Q: The target is a bacterial four helix bundle protein, or possibly one domain of it: MEYQDIDERTFKFSVRVIKMVLCLPNNVASWKIGGQVISSSTSINSNIVHARAGISKKDFVNHMRIALKEGKETKRWLEMIVAANLMNFKRLELLIKESNEIICILVTIIKKSIKSKY

The starting binder is a nanobody: QVQLVESGGGLVQPGGSLRLSCAASGFTFSSSAMGWFRQDPGKEREFVAALGSSGRSAAYADSVKGRFTISRDNAKNTLYLQMNNPKPEDTAVYYCARAAVNFGPGVIELYDYWGQGTQVTVSS

The predicted pose of the binder on its target:
């Protein structure tokens, strides 16, 4: 089984979120929430890319913590989309599951990074 | 037990090429991010390149961008560093390393296992 890099995985996740937002109903609620979830989901990948470019452990951990925050926020927006009946759970369940998996991966990376000694 | 064994070092002319290999064993290579570092005598070990577990996400030190290429063959449990157009300042002991996290950063503190190193000498 080939393991997908977290930066590739979060990039693909952001694309899936964008595509999902294009399928939301044409109303102001969908426009507002869709904009928020696109912003938070793309910020996950953006911060991972910045963490890779970081020159210190502190800088790396800081960017990964921001990515984690954005991951949790993305999950919250996806859940609100379901709760507001803008898209049913069945259509979003795999995307919500992926957000959870990304959150868990980021938690693990942060924990290991803090424990890693020089 | 984790083992990383570098090979392919030696003497190379400026403008030539050299390929380093790192044979990995004792862990699931295909699930691990990997990196290359180098060290001059008396200096700190410095980042050269890192590669994610899939072989598609690479990062390079500015000093080697466009000249060196990191790659991997997960079927052979081998990491590579292709060194094109080497310069005298690339002379160093080159080390293969496994990332402690499933992400290949350029931060030395995030690598937990190291090879013995292979000497690369670029003639001046």
């Amino acid at each position: 089984m080939e393991y997908q890099d977290i930066d590739e995985r979060t990039f693909k996740f952001s694309v899936r979120v964008i595509k999902m937002v294009l399928c939301l109903p044409n109303n102001v609620a969908s426009w507002k929430i869709g904009g928020q979830v696109i912003s938070s989901s793309t910020s996950i990948n953006s911060n991972i890319v910045h963490a890779r470019a970081g020159i210190s452990k502190k800088d790396f951990v800081n960017h990964m913590r921001i990515a984690l925050k954005e991951g949790k926020e993305t999950k919250r927006w996806l859940e609100m989309i379901v709760a507001a009946n803008l898209m049913n759970f069945k259509r979003l369940e795999l995307l919500i599951k992926e957000s959870n998996e990304i959150i868990c991966i980021l938690v693990t990376i942060i924990k290991k990074s803090i424990k890693s000694k020089y | 037990q984790v083992q990383l064994v570098e090979s392919g070092g030696g003497l190379v002319q400026p403008g030539g090429s050299l390929r380093l290999s790192c044979a990995a064993s004792g862990f699931t290579f295909s699930s691990s991010a990997m990196g290359w570092f180098r060290q001059d005598p008396g200096k700190e070990r410095e980042f050269v390149a890192a590669l994610g577990s899939s072989g598609r996400s690479a990062a390079y030190a500015d000093s080697v961008k466009g000249r060196f290429t990191i790659s991997r063959d997960n079927a052979k449990n081998t990491l590579y560093l292709q060194m094109n157009n080497p310069k005298p300042e690339d002379t160093a002991v080159y080390y293969c390393a496994r990332a402690a996290v499933n992400f290949g950063p350029g931060v030395i503190e995030l690598y937990d296992y190291w090879g013995q190193g292979t000497q690369v000498t670029v003639s001046s």

Where do they meet?

A: The binder's CDR2 lies against the target's acidic N-terminal stretch, around D5, D7 and E8. CDR3 covers a hydrophobic patch including target I6, I48 and F60, and both loops reach target R52. Numbering is sequential along each chain, without an antibody scheme. All structures and mutation effects here are computed predictions, not measurements.

Q: The starting design is our reference. What does G104D do? This CDR3 glycine's backbone hydrogen-bonds to target R52.

A: The modelled interface deteriorates, and the binder cannot be placed reliably. The loop may need glycine's small size or flexibility.

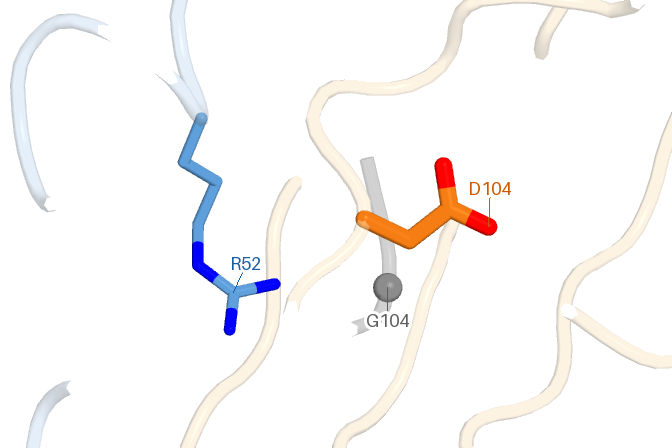
G104D laid onto the reference pose near target R52, with the old residue gray, the new one orange and target residues blue. Each close-up shows one of several predicted models, with close polar atoms joined by dashes; a bond that most other predictions lack is treated as absent in the text.

Q: What about A100S with G106R? In CDR3, A100 only grazes target K112, and G106 grazes target R52.

A: This variant comes out far ahead in the prediction and becomes the reference. Binder R106 rests against target A53, while S100 stays peripheral. Binder S57 loses its hydrogen bond to target D5 but bonds to target R52, and binder L110 meets target K57. The arginine looks the likelier contributor, though neither mutation is tested alone.

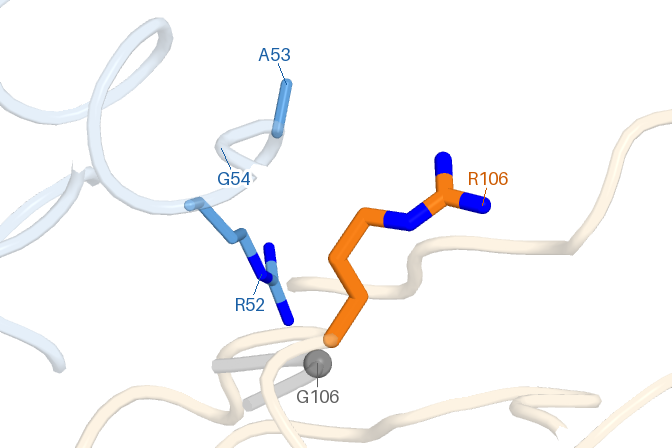
G106R beside target R52, A53 and G54.

Q: Binder S54, in CDR2, hydrogen-bonds to target D5. How does S54L fare?

A: It is predicted to bind more weakly. Leucine leans on target Q4 instead, which probably fails to repay the lost bond between hydroxyl and carboxylate.

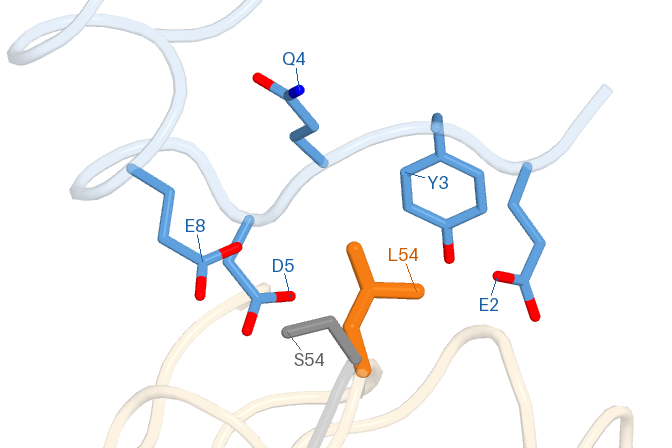
S54L near target Q4, D5 and E8.

Q: And S57D? That CDR2 serine hydrogen-bonds to target D7 and R52.

A: The modelled interaction gets much weaker, with no dependable placement. Aspartate might suit the arginine, but it would put negative charge beside target D5 and D7.

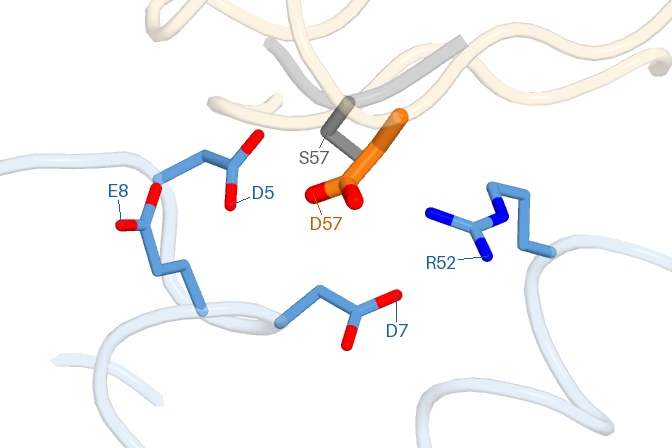
S57D among target D5, D7, E8 and R52.

Q: What happens with L51F and S53A in CDR2? L51 brushes target R52, while S53 touches target Y3 and bonds to D5 through both backbone and side chain.

A: The pair comes out behind in the prediction. Binder F51 remains marginal, and binder A53 keeps the serine's contacts except the side-chain bond. Binder A59 and L110 also lose touch with target R52 and K57, respectively. These losses may add up, but neither mutation can be singled out.

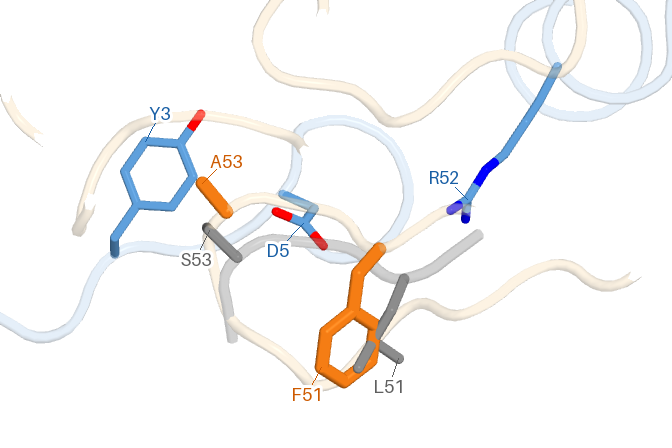
S53A and L51F with target Y3, D5 and R52.

Q: Binder R106 rests on target A53. What does R106P do?

A: The modelled interface deteriorates sharply, leaving the binder's position uncertain. Proline removes the long side chain and restricts the backbone, which may distort CDR3.

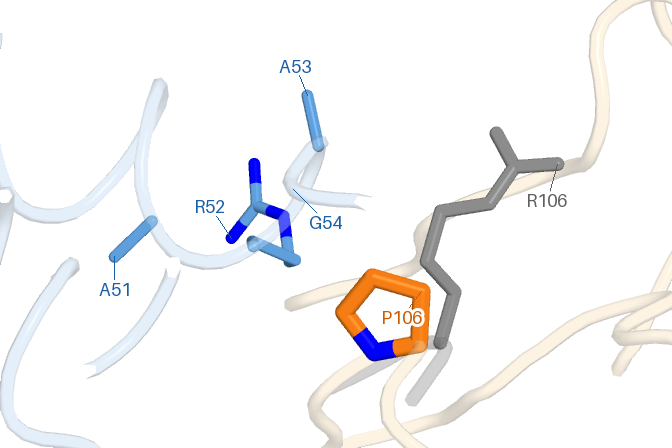
R106P beside target A51, R52, A53 and G54.

Q: How about S57K with V107A? The serine links target D7 and R52, and the CDR3 valine lies against target I55, S56 and K57.

A: Predicted binding is far weaker, and no trustworthy arrangement emerges. Lysine could crowd and repel target R52, while alanine offers less surface than valine. Either could be responsible.

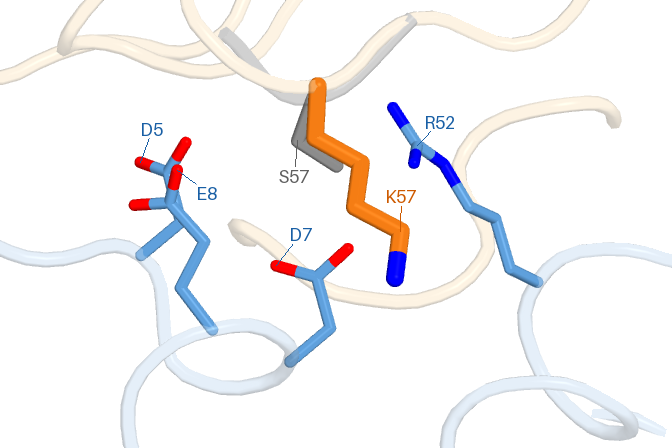
S57K laid onto the reference pose near target D5, D7 and R52.

Q: What about S53R, replacing the binder serine that touches target Y3 and bonds to D5?

A: It is predicted to bind more tightly and becomes the reference. Binder R53 keeps the Y3 contact and the backbone bond to D5, so the serine hydroxyl appears dispensable. The contacts don't explain the gain, though positive charge may suit this acidic stretch.

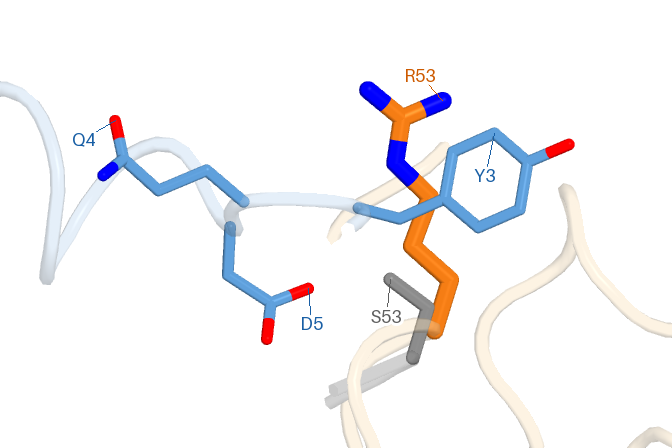
S53R beside target Y3, Q4 and D5.

Q: And A50K with S57V? In CDR2, A50 skims target R52, while S57 sits against target D5 and bonds to D7 and R52.

A: This variant falls far behind in the prediction, without a credible docking. Valine lacks serine's hydroxyl, and lysine brings like charge toward target R52, so both are plausible causes.

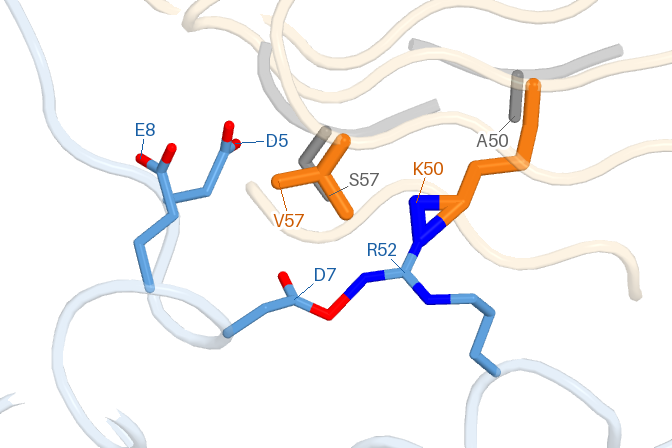
S57V and A50K with target D5, D7 and R52.

Q: What do S54R and R56Q do together? Binder S54 bonds to target D5, and binder R56 forms salt bridges with target E2 and E8.

A: The modelled interaction becomes much weaker. Binder R54 contacts target Y3 and Q4 and pairs with E8, which binder Q56 hardly reaches. Moving the charge along CDR2 apparently cannot replace the original hydrogen bond and salt bridges.

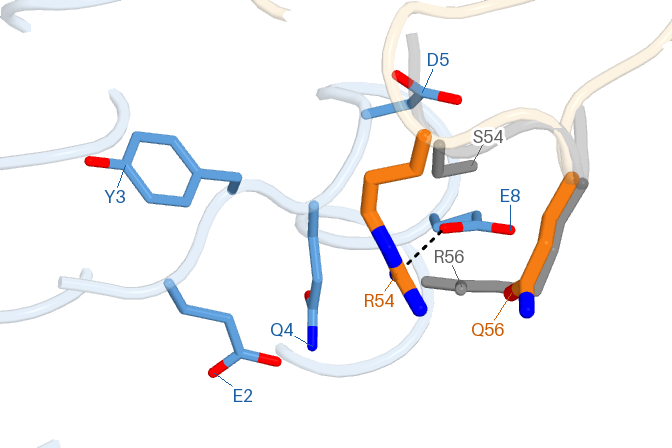
S54R and R56Q with target E2, Y3, Q4, D5 and E8.

Q: What about G52Y with S57G? Binder G52 has only glancing contact with target D5 and R52, while S57 links target D7 and R52.

A: The modelled interface deteriorates greatly. The tyrosine lies against target D5, D7 and R52 and hydrogen-bonds to D7, but binder G57 retains only the backbone bond to R52. Binder R53 also loses its backbone bond to target D5. The added bulk, the missing hydroxyl or both may unsettle CDR2.

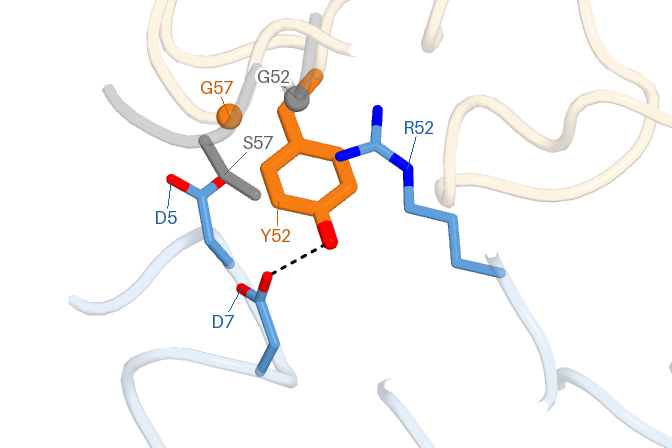
G52Y and S57G with target D5, D7 and R52.

Q: Binder A50 scarcely reaches target R52. How does A50W compare?

A: It comes out about level in the prediction, so the reference stays. Tryptophan hardly engages that arginine either. Backbone bonds to target R52 from binder S57 and G104 disappear, while one from A58 and a contact from P105 appear, so gains and losses may cancel.

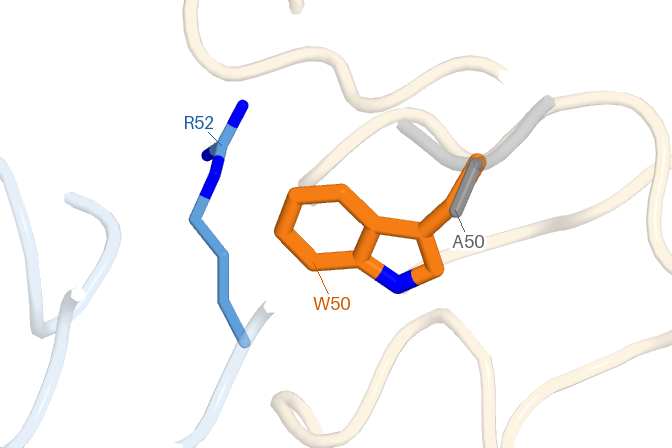
A50W near target R52.

Q: And G104E, at the binder glycine whose backbone bonds to target R52?

A: It is predicted to bind far more weakly. Glutamate forms a salt bridge with R52 but sits close to the negative target D7. The binder shifts, losing links that include binder R56 to target E2 and binder E109 to target S116. Repulsion and crowding probably outweigh the new pairing.

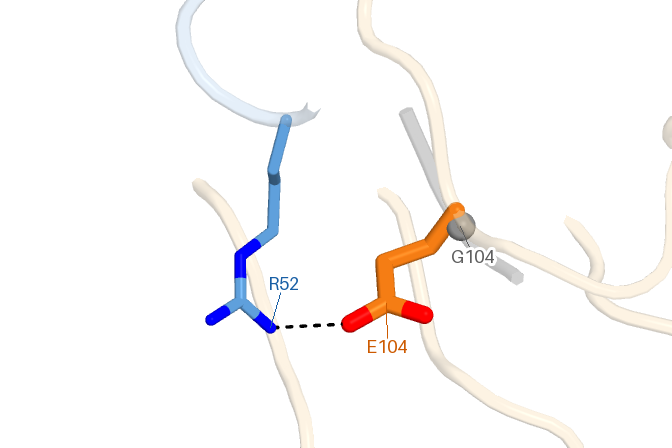
G104E beside target R52.

Q: What if G104R puts a positive residue in place of that same backbone-bonded glycine?

A: The modelled interaction gets far weaker, and the binding geometry is unresolved. With aspartate, glutamate and arginine all losing, limited space or backbone shape is a likelier explanation than charge alone.

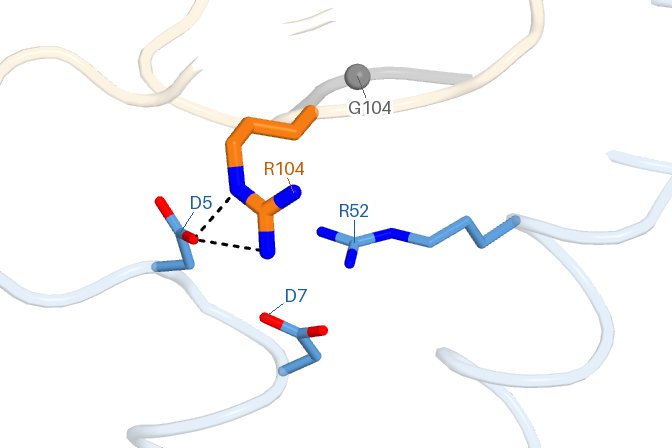
G104R near target D5, D7 and R52.

Q: Binder F103 nestles against target I6, D7, I48, R52 and F60. What does F103I do?

A: The modelled interface improves, making this the reference. Isoleucine keeps target I6, I48 and F60 and adds M64. The backbones of binder I103 and R106 now hydrogen-bond to target R52, although binder R56 loses its bridge to target E2. A smaller, branched hydrophobe may let CDR3 settle closer.

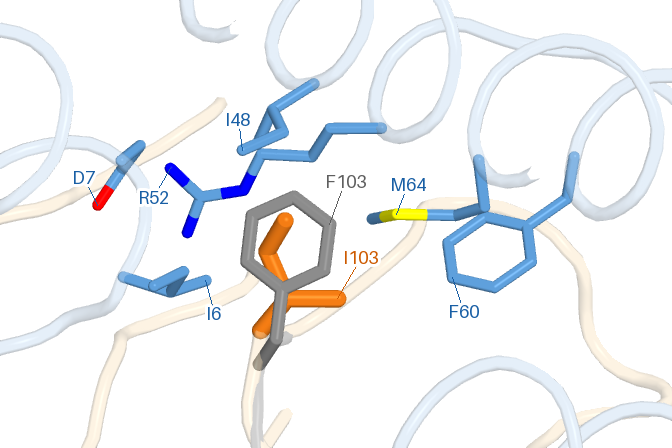
F103I among target I6, I48, R52, F60 and M64.

Q: How about S57Q with R106D? Binder S57 bonds to target D7 and R52, while R106 touches target A53 and bonds backbone to backbone with R52.

A: The pair lands far behind in the prediction, with no reliable fit. Glutamine may be too long for the serine's niche, and aspartate may unsettle CDR3, but their effects cannot be separated.

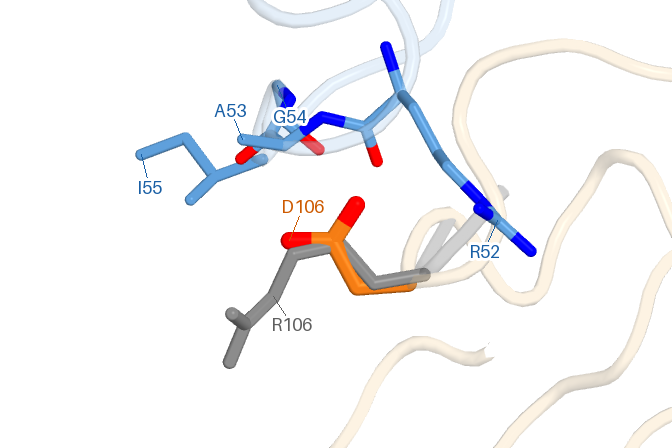
R106D laid onto the reference pose near target R52, A53, G54 and I55.

Q: Which design is best overall?

A: The one carrying S53R, A100S, F103I and G106R. It is predicted to bind much more tightly than the start, with moderate confidence in its modelled interface.

Its sequence is: QVQLVESGGGLVQPGGSLRLSCAASGFTFSSSAMGWFRQDPGKEREFVAALGRSGRSAAYADSVKGRFTISRDNAKNTLYLQMNNPKPEDTAVYYCARASVNIGPRVIELYDYWGQGTQVTVSS

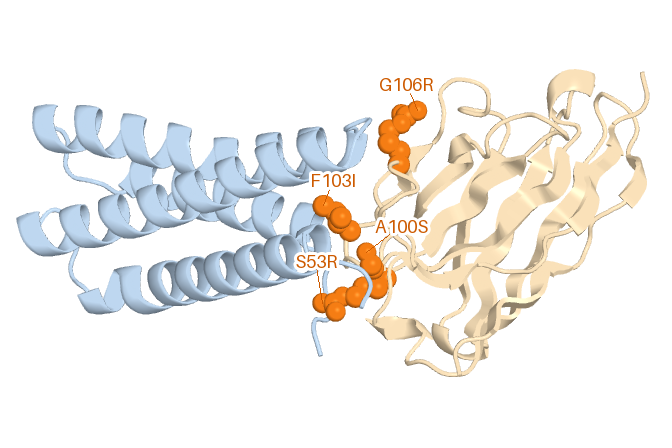
The final complex, with the target pale blue, the binder pale orange and side chains that differ from the start as orange spheres.

Q: What does this target want from a binder?

A: In CDR2, the predictions favor small hydrogen-bonding residues alongside positive ones: serine at 54 for target D5, serine at 57 between target D7 and R52, and arginines at 53 and 56 along the acidic stretch. Every variant replacing binder S57 falls far behind, though only S57D isolates that position.

In CDR3, they favor a compact hydrophobe, isoleucine, at 103, with glycine at 104 and probably arginine at 106. Binder V101, P105, V107 and L110 supply nonpolar contact around target K57 and F60.

They disfavor charged side chains at binder 104, proline at 106, leucine at 54 and aspartate at 57. Acidic residues near target R52 appear especially risky, because target D7 lies close by.